# Nanobody variants against a NIPSNAP domain-containing protein

The target is a NIPSNAP domain-containing protein from Alphaproteobacteria.

Target sequence: MIIEHRTYKIKPGKLNLLMDLYEKEGMAVHKEILGNQIGYFYTEIGPLNEIVHLYGYESLDDRAKRRKKLSQNEVWQKYITKAIDLIEYQESKILLPADFSAIK

Starting nanobody, numbered sequentially along the chain: QVQLVESGGGMVQPGGSLRLSCAASGFSIGGYILSWVRRAPGKGPEWVSTIYEPFGFLNYADSVKGRFTISRDNAKNTLYLQMNSLKPEDTALYYCAAKKLGAKLPHWGQGTQVTVSS

The predicted pose of the binder on its target:
């Protein structure tokens, strides 16, 4: 399994708005299409207004296929139309689990 | 220096096709919100289509849905608009725009003219 670590910096004062919007309008289709959301977190201490998502995929090809399907989904498009202006930047890393990791 | 240069416009008969290109330099398009916007004679700007891959975002104005396709090639650092089944109402100056996530203002190209007439 490969792990995608996605970090989002949210505009000041918009963190709870984005999380509410995600839960209500984007979460179901996002989790269904990507298939393995490991977690959704926000910062308590450190850089404020940040959200971290972790996703597991079988491979980079699996990730590409699932993300293409996501981009073709109308519910996802409606969610992103509302969400994109709340976000200041995004970055992603592809991680490999160590052999001793509880998540592999 | 950030620069966007459109090309591929021209004159075409109704029902015809054109492919517009927008070559970017000074930045990588992969992390930008990329749009096509058009301005018909005597009218204000009309949004045509937007793509933002990191969020899986891909959308079209109702007036072009099913006829136009936005796409990009990160290796060539180029945005495209494939326009099929063109109509006289598609006559306009077509601009590409690139906006970094969180930015207030996009960068614009100079535009490329599309003229659809009998």
């Amino acid at each position: 399994m490969i792990i995608e670590h996605r970090t989002y910096k949210i505009k000041p004062g918009k963190l709870n708005l984005l999380m509410d919007l995600y839960e209500k309008e984007g979460m179901a289709v996002h989790k269904e299409i990507l298939g393995n959301q490991i977690g959704y977190f926000y910062t308590e201490i450190g850089p404020l207004n940040e959200i971290v998502h972790l996703y597991g995929y079988e491979s980079l090809d699996d990730r590409a296929k699932r993300r293409k399907k996501l981009s073709q989904n109308e519910v996802w498009q409606k969610y992103i139309t509302k969400a994109i202006d709340l976000i200041e930047y995004q970055e992603s890393k592809i991680l490999l689990p160590a052999d001793f990791s509880a998540i592999k | 220096q950030v620069q966007l240069v459109e090309s591929g416009g021209g004159m075409v008969q109704p029902g015809g096709s054109l492919r517009l290109s927008c070559a970017a330099s000074g930045f990588s398009i992969g992390g930008y919100i990329l749009s096509w916007v058009r301005r018909a004679p005597g009218k204000g700007p009309e949004w045509v289509s937007t793509i933002y891959e990191p969020f899986g975002f891909l959308n079209y104005a109702d007036s072009v849905k099913g006829r136009f396709t936005i796409s990009r090639d990160n290796a060539k650092n180029t945005l495209y608009l494939q326009m099929n089944s063109l109509k006289p109402e598609d006559t306009a100056l077509y601009y590409c725009a690139a906006k970094k996530l969180g930015a207030k203002l996009p960068h614009w190209g100079q535009g490329t003219q599309v003229t659809v007439s009998s």

All structures and binding effects described here are computed, and none has been measured.

## CDR2 and the charged contact in CDR3

The first round changes P to L at position 54, in the binder's CDR2, where the proline's backbone hydrogen-bonds to target R6 and R67. The predicted effect is strongly negative. The variant has no reliable placement on the target, perhaps because the proline ring holds the loop in the shape those bonds need.

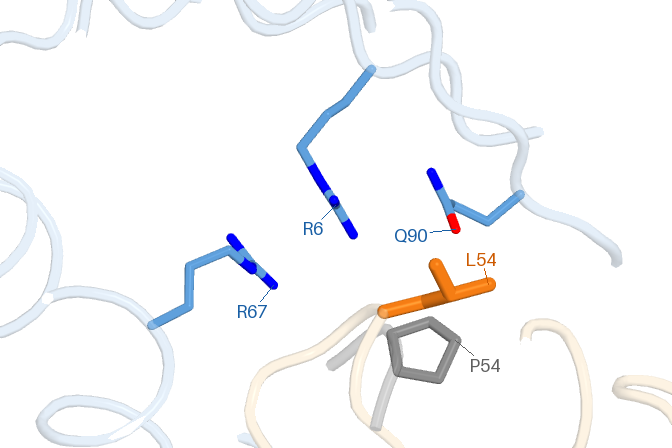
P to L at position 54 near target R6, R67 and Q90, with the old side chain gray, the new one orange and target residues blue. In every panel, a dashed line is a polar contact in that particular model; the text goes by what most predictions agree on, which may be fewer bonds.

Next comes K to R at position 99 in CDR3, where the lysine only grazes target D85. This variant ranks better and becomes the parent sequence. The arginine forms a salt bridge with D85, probably because its longer reach and broad guanidinium group meet the carboxylate more easily.

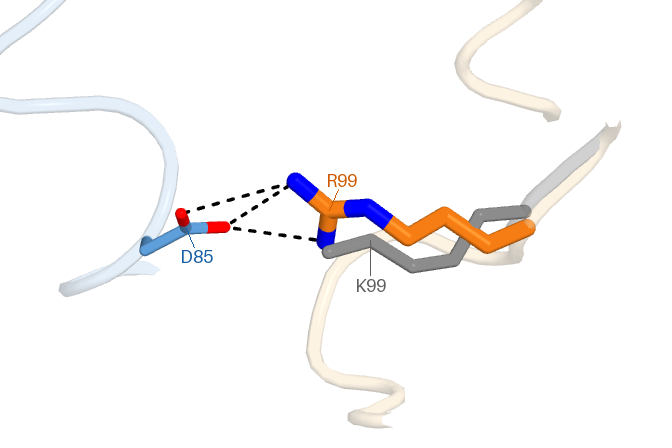
K to R at position 99, beside target D85.

Two mutations then come together, F to T at position 55 and L to T at position 58. Binder F55 sits among target Y8, I80, I84, I87 and Q90, with a backbone hydrogen bond to W76, while the L58 backbone bonds to target Q77. The pair is predicted to bind far worse, and no dependable complex emerges. Losing the phenyl ring from a largely hydrophobic pocket is the likely cost, though the two effects cannot be separated.

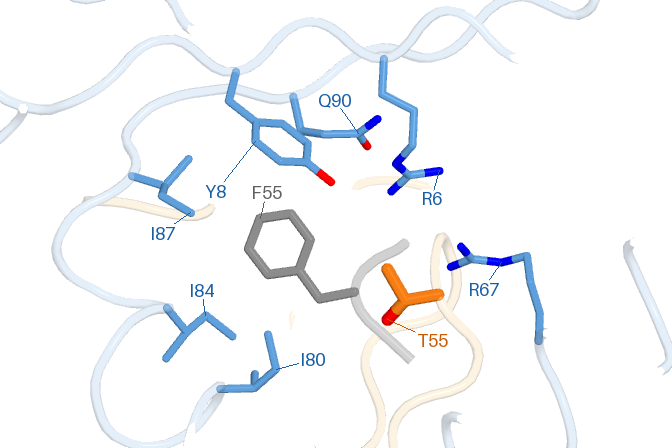
F to T at position 55, overlaid on the parent's pose among target Y8, I80, I84 and I87.

The following round tries L to Y at position 58, whose leucine engages target Q77 through the backbone. The mutation is predicted to impair binding. The tyrosine keeps that bond, rests against target S71 and hydrogen-bonds to the serine's backbone, so the contacts do not explain the decline.

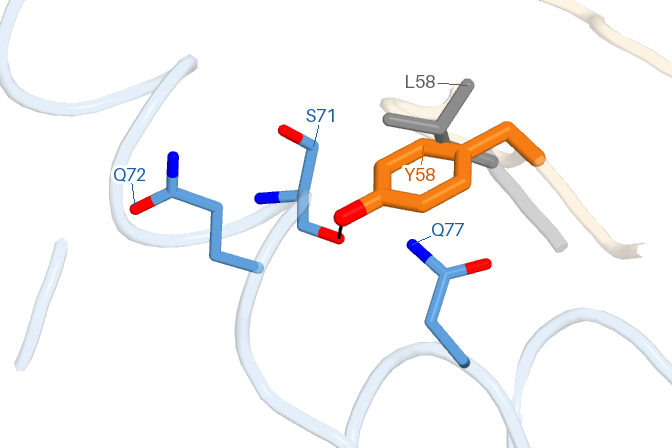
L to Y at position 58, with target S71, Q72 and Q77.

F to P at position 55 is then combined with F to V at position 57. Binder F55 occupies the pocket by target Y8, and binder F57 lies against I80 and T81 on a target helix. This variant ranks far worse and finds no convincing pose. Two aromatic rings are gone and the proline may distort the loop, but neither mutation can be blamed alone.

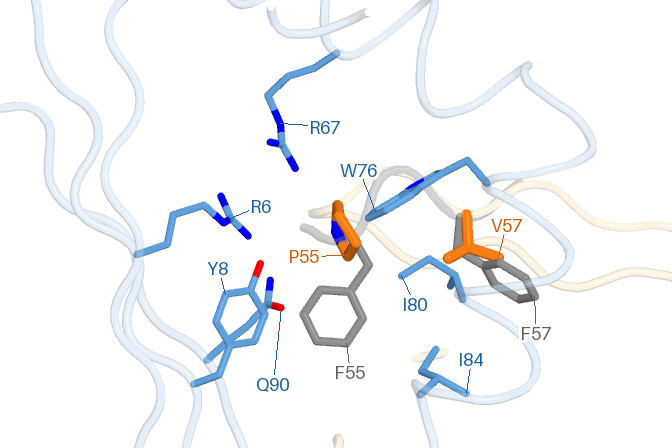
F to P at position 55 and F to V at position 57, near target Y8, W76, I80 and I84.

## Side chains around target I84

In CDR3, L to V at position 101 shortens a side chain that touches target I84, I87, E88 and Y89. Binding is predicted to be much weaker, and the binder's placement becomes uncertain. Valine is still hydrophobic, but probably too short to span this patch between helix and strand.

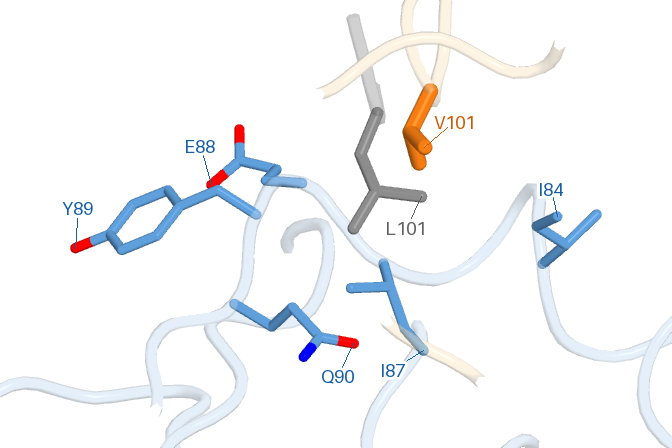
L to V at position 101, facing target I84, I87, E88 and Y89.

The same leucine, on the same patch, is next enlarged by L to F at position 101. Here the predicted effect is negative. The ring keeps the leucine's partners, but binder I33 and Y52 lose touch with target I84, and the salt bridge from binder R99 to target D85 breaks. The extra bulk seems to be accommodated at its neighbors' expense.

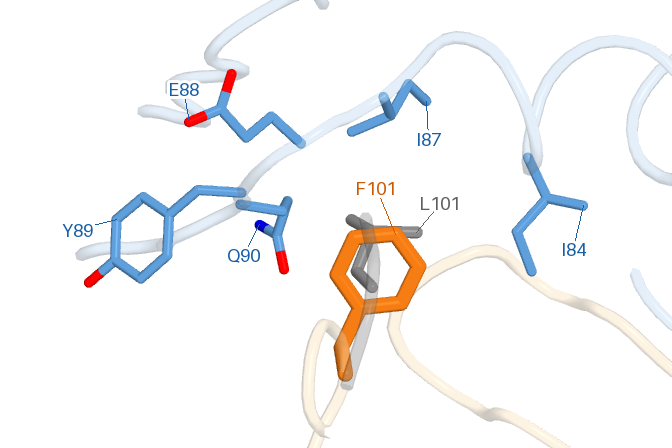
L to F at position 101, with target I84, I87, E88 and Y89.

Y to L at position 52 replaces a CDR2 ring that leans on target I84. The variant is predicted to bind far worse. With no trustworthy pose to inspect, one can only infer that leucine cannot reproduce the ring's broad, flat surface or its support of the loop.

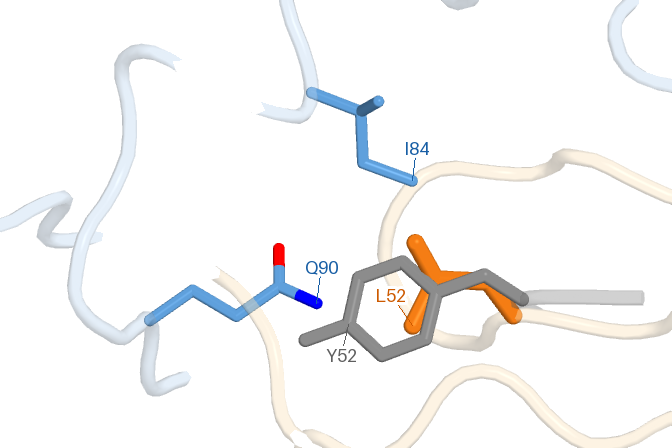
Y to L at position 52, near target I84 and Q90.

In CDR1, I to M at position 33 alters another residue in contact with target I84. It ranks worse than the parent sequence. Methionine still reaches I84, and binder F57 now touches it too, so the contacts offer no clear cause. A flexible chain may cost more to order than the branched isoleucine.

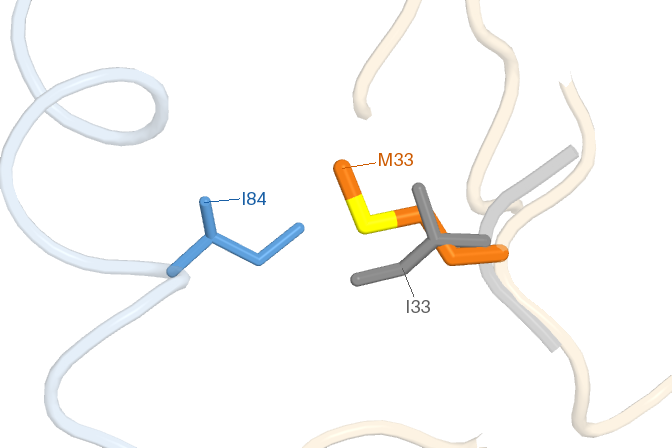
I to M at position 33, beside target I84.

The next round returns to the tyrosine resting on target I84, with Y to E at position 52. This is predicted to impair binding severely, and no well-defined complex results. As with leucine, the ring is lost, and a carboxylate beside a hydrophobic side chain probably adds a desolvation penalty.

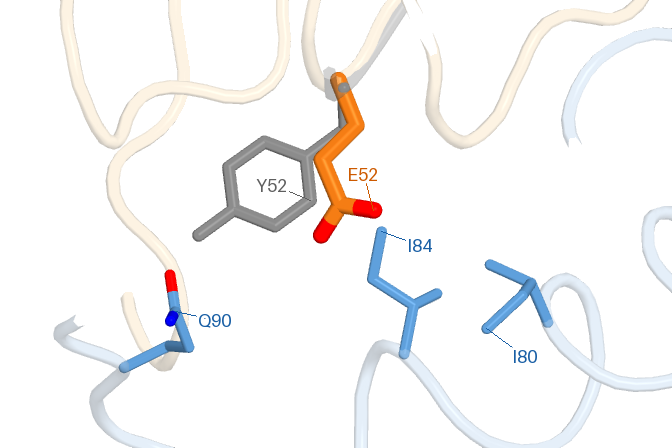
Y to E at position 52, overlaid on the parent's pose near target I80, I84 and Q90.

I to R at position 33 puts a positive charge where the isoleucine meets target I84. The predicted effect is negative and large, leaving the binding geometry unresolved. Although target D85 is nearby, this spot appears to suit a compact nonpolar side chain better than a long, charged one.

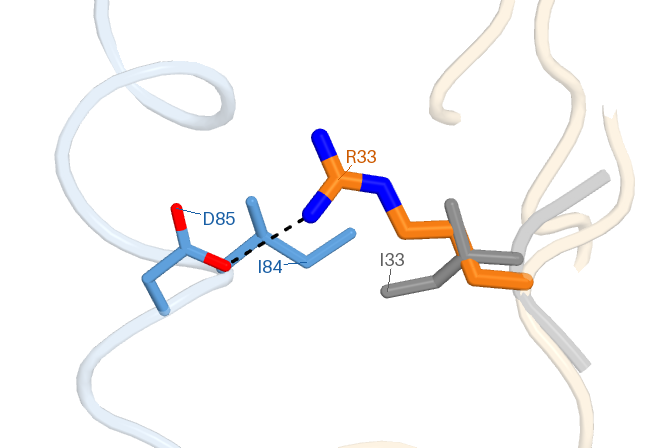
I to R at position 33, with target I84 and D85.

L to I at position 101 keeps the size of the residue covering target I84, I87, E88 and Y89 but moves its branch point. The variant is predicted to bind more weakly. Isoleucine retains only I87 and Y89. Taken with valine and phenylalanine, this suggests that the patch selects for leucine's shape as well as its hydrophobicity.

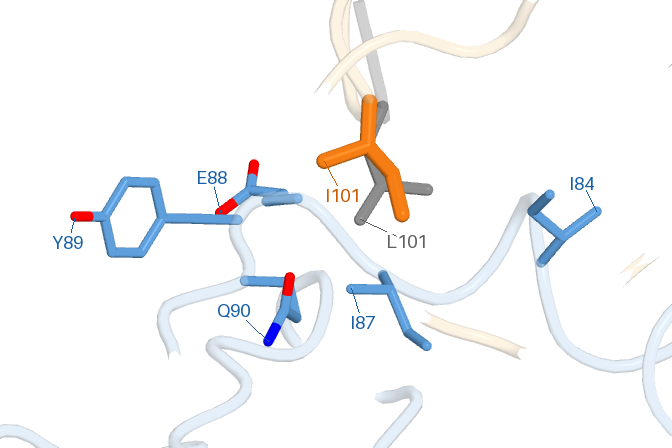
L to I at position 101, facing target I84, I87, E88 and Y89.

## The CDR2 tip and the target helices

F to Y at position 55 adds a hydroxyl to the ring lodged among target Y8, I80, I84, I87 and Q90. It ranks far worse, with no credible docked arrangement. The pocket may have neither room nor a hydrogen-bonding partner for a buried hydroxyl.

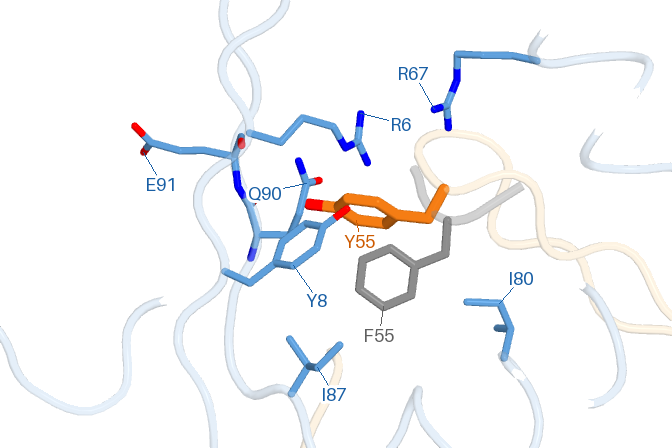
F to Y at position 55, overlaid on the parent's pose among target Y8, I80, I87 and Q90.

F to L at position 57 trims the side chain lying on target I80 and T81. The mutation is predicted to improve binding and joins R99 in the parent sequence. Leucine touches only I80, so added contact does not account for the gain. A smaller hydrophobic group may simply fit against the helix with less strain.

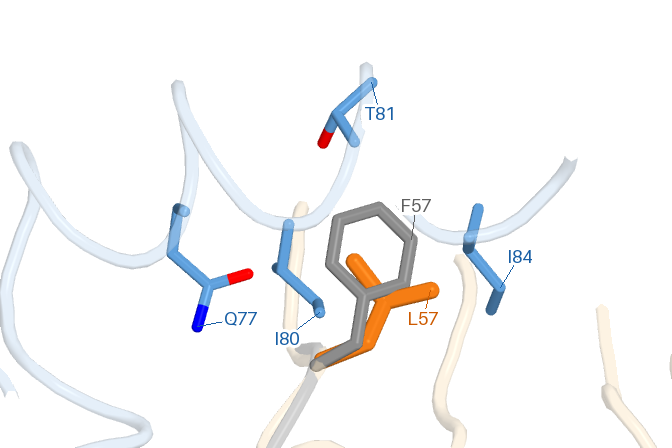
F to L at position 57, near target Q77, I80, T81 and I84.

The next round pairs G to E at position 31 with G to A at position 56. Binder G31, in CDR1, has no persistent target contact, while the G56 backbone hydrogen-bonds to target Q77. The variant is predicted to bind more tightly, and both mutations are carried forward. Binder A56 keeps the Q77 bond, adds a backbone bond to target W76 and nestles against target L70 and S71, whereas E31 still has no lasting partner. The alanine methyl plausibly fills a small gap and steadies the loop, although a contribution from E31 cannot be excluded.

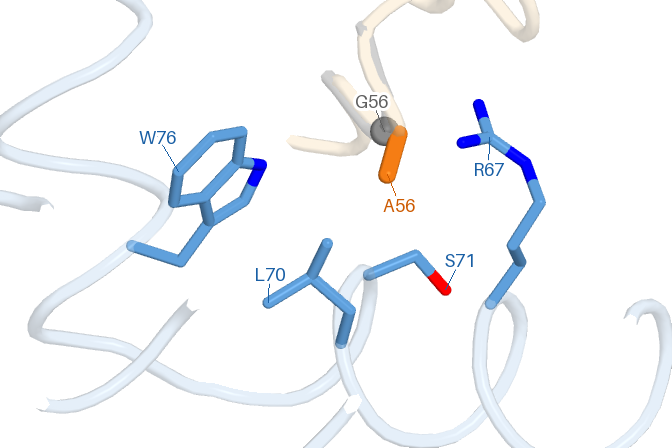
G to A at position 56, with target R67, L70, S71 and W76.

P to D at position 54 replaces a proline that now touches target Q90 as well as bonding through its backbone to target R6 and R67. Predicted binding is far worse, and the variant does not settle into a clear pose. An acid might seem a match for those arginines, but, as with leucine, the loss of proline's backbone constraint probably dominates.

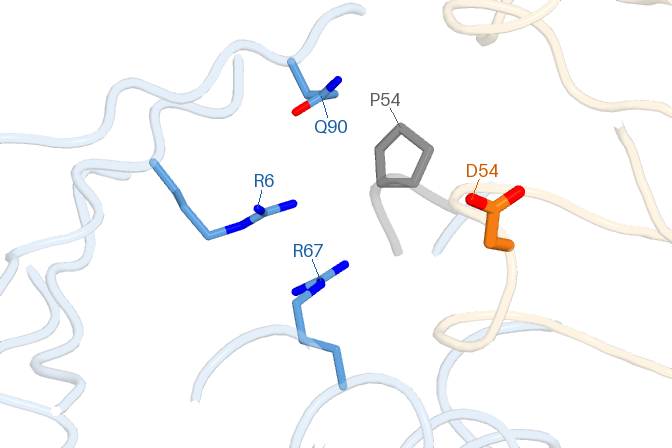
P to D at position 54, overlaid on the parent's pose beside target R6, R67 and Q90.

F to W at position 55 enlarges the ring surrounded by target Y8, I80, I84, I87 and Q90. The predicted effect is strongly negative. Tryptophan stays in the pocket and keeps the backbone bond to target W76, but it loses I84, and binder P54 parts from target Q90. Together with the tyrosine result, this suggests a cavity closely fitted to phenylalanine.

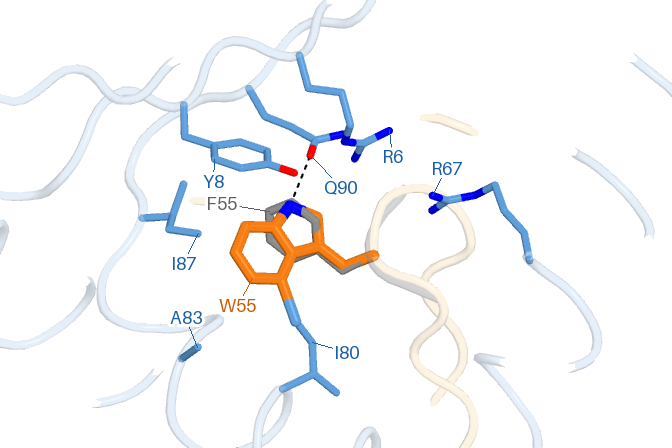
F to W at position 55, among target Y8, I80, A83, I87 and Q90.

P to W at position 54 comes with L to A at position 57. In the parent sequence, the proline engages target R6, R67 and Q90, and the leucine touches target I80. The combination ranks far worse. W54 keeps R6 and Q90 but loses the backbone bond to R67, while A57 still reaches I80. Binder E53 loses its salt bridge to target R67, and binder Y52 gains contact with I80. Binder A56 shifts its packing from target S71 to R67 and trades its Q77 bond for one to the S71 backbone. The loop appears to have reseated, though either mutation could be responsible.

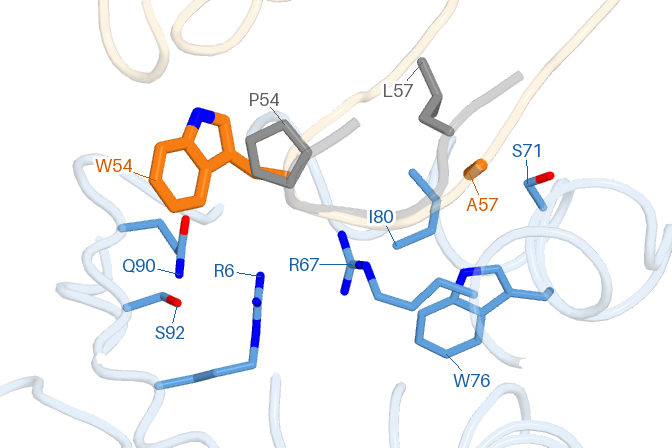
P to W at position 54 and L to A at position 57, near target R6, R67, S71, I80 and Q90.

## The interface as a whole

The best design carries G to E at position 31, G to A at position 56, F to L at position 57 and K to R at position 99. It ranks far better than the start, and its interface is predicted with confidence.

Final sequence: QVQLVESGGGMVQPGGSLRLSCAASGFSIGEYILSWVRRAPGKGPEWVSTIYEPFALLNYADSVKGRFTISRDNAKNTLYLQMNSLKPEDTALYYCAARKLGAKLPHWGQGTQVTVSS

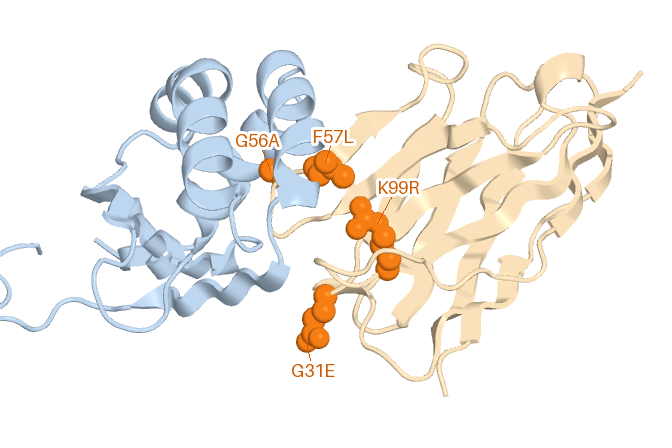
The final complex, with the target pale blue, the binder pale orange and side chains that differ from the start as orange spheres.

The predictions favor a binder whose CDR2 carries most of the interface. They call for proline at position 54, with its backbone presented to target R6 and R67, and phenylalanine at 55 in the hydrophobic pocket. Along the target helices, they favor alanine at 56 (tested only alongside E31) and leucine at both 57 and 58. Around target I84, the preferred side chains are a compact isoleucine at 33, an aromatic tyrosine at 52 and a leucine at 101 that reaches across to the strand.

Charge is best placed where it has a partner, as in the modelled salt bridges from binder R99, E53 and framework K65 to target D85, R67 and E74, respectively. The predictions argue against replacing the proline, adding a hydroxyl or bulk to the ring at 55, putting charge at 33 or 52, and reshaping the leucine at 101. Close fit appears to matter more to this target than additional contact.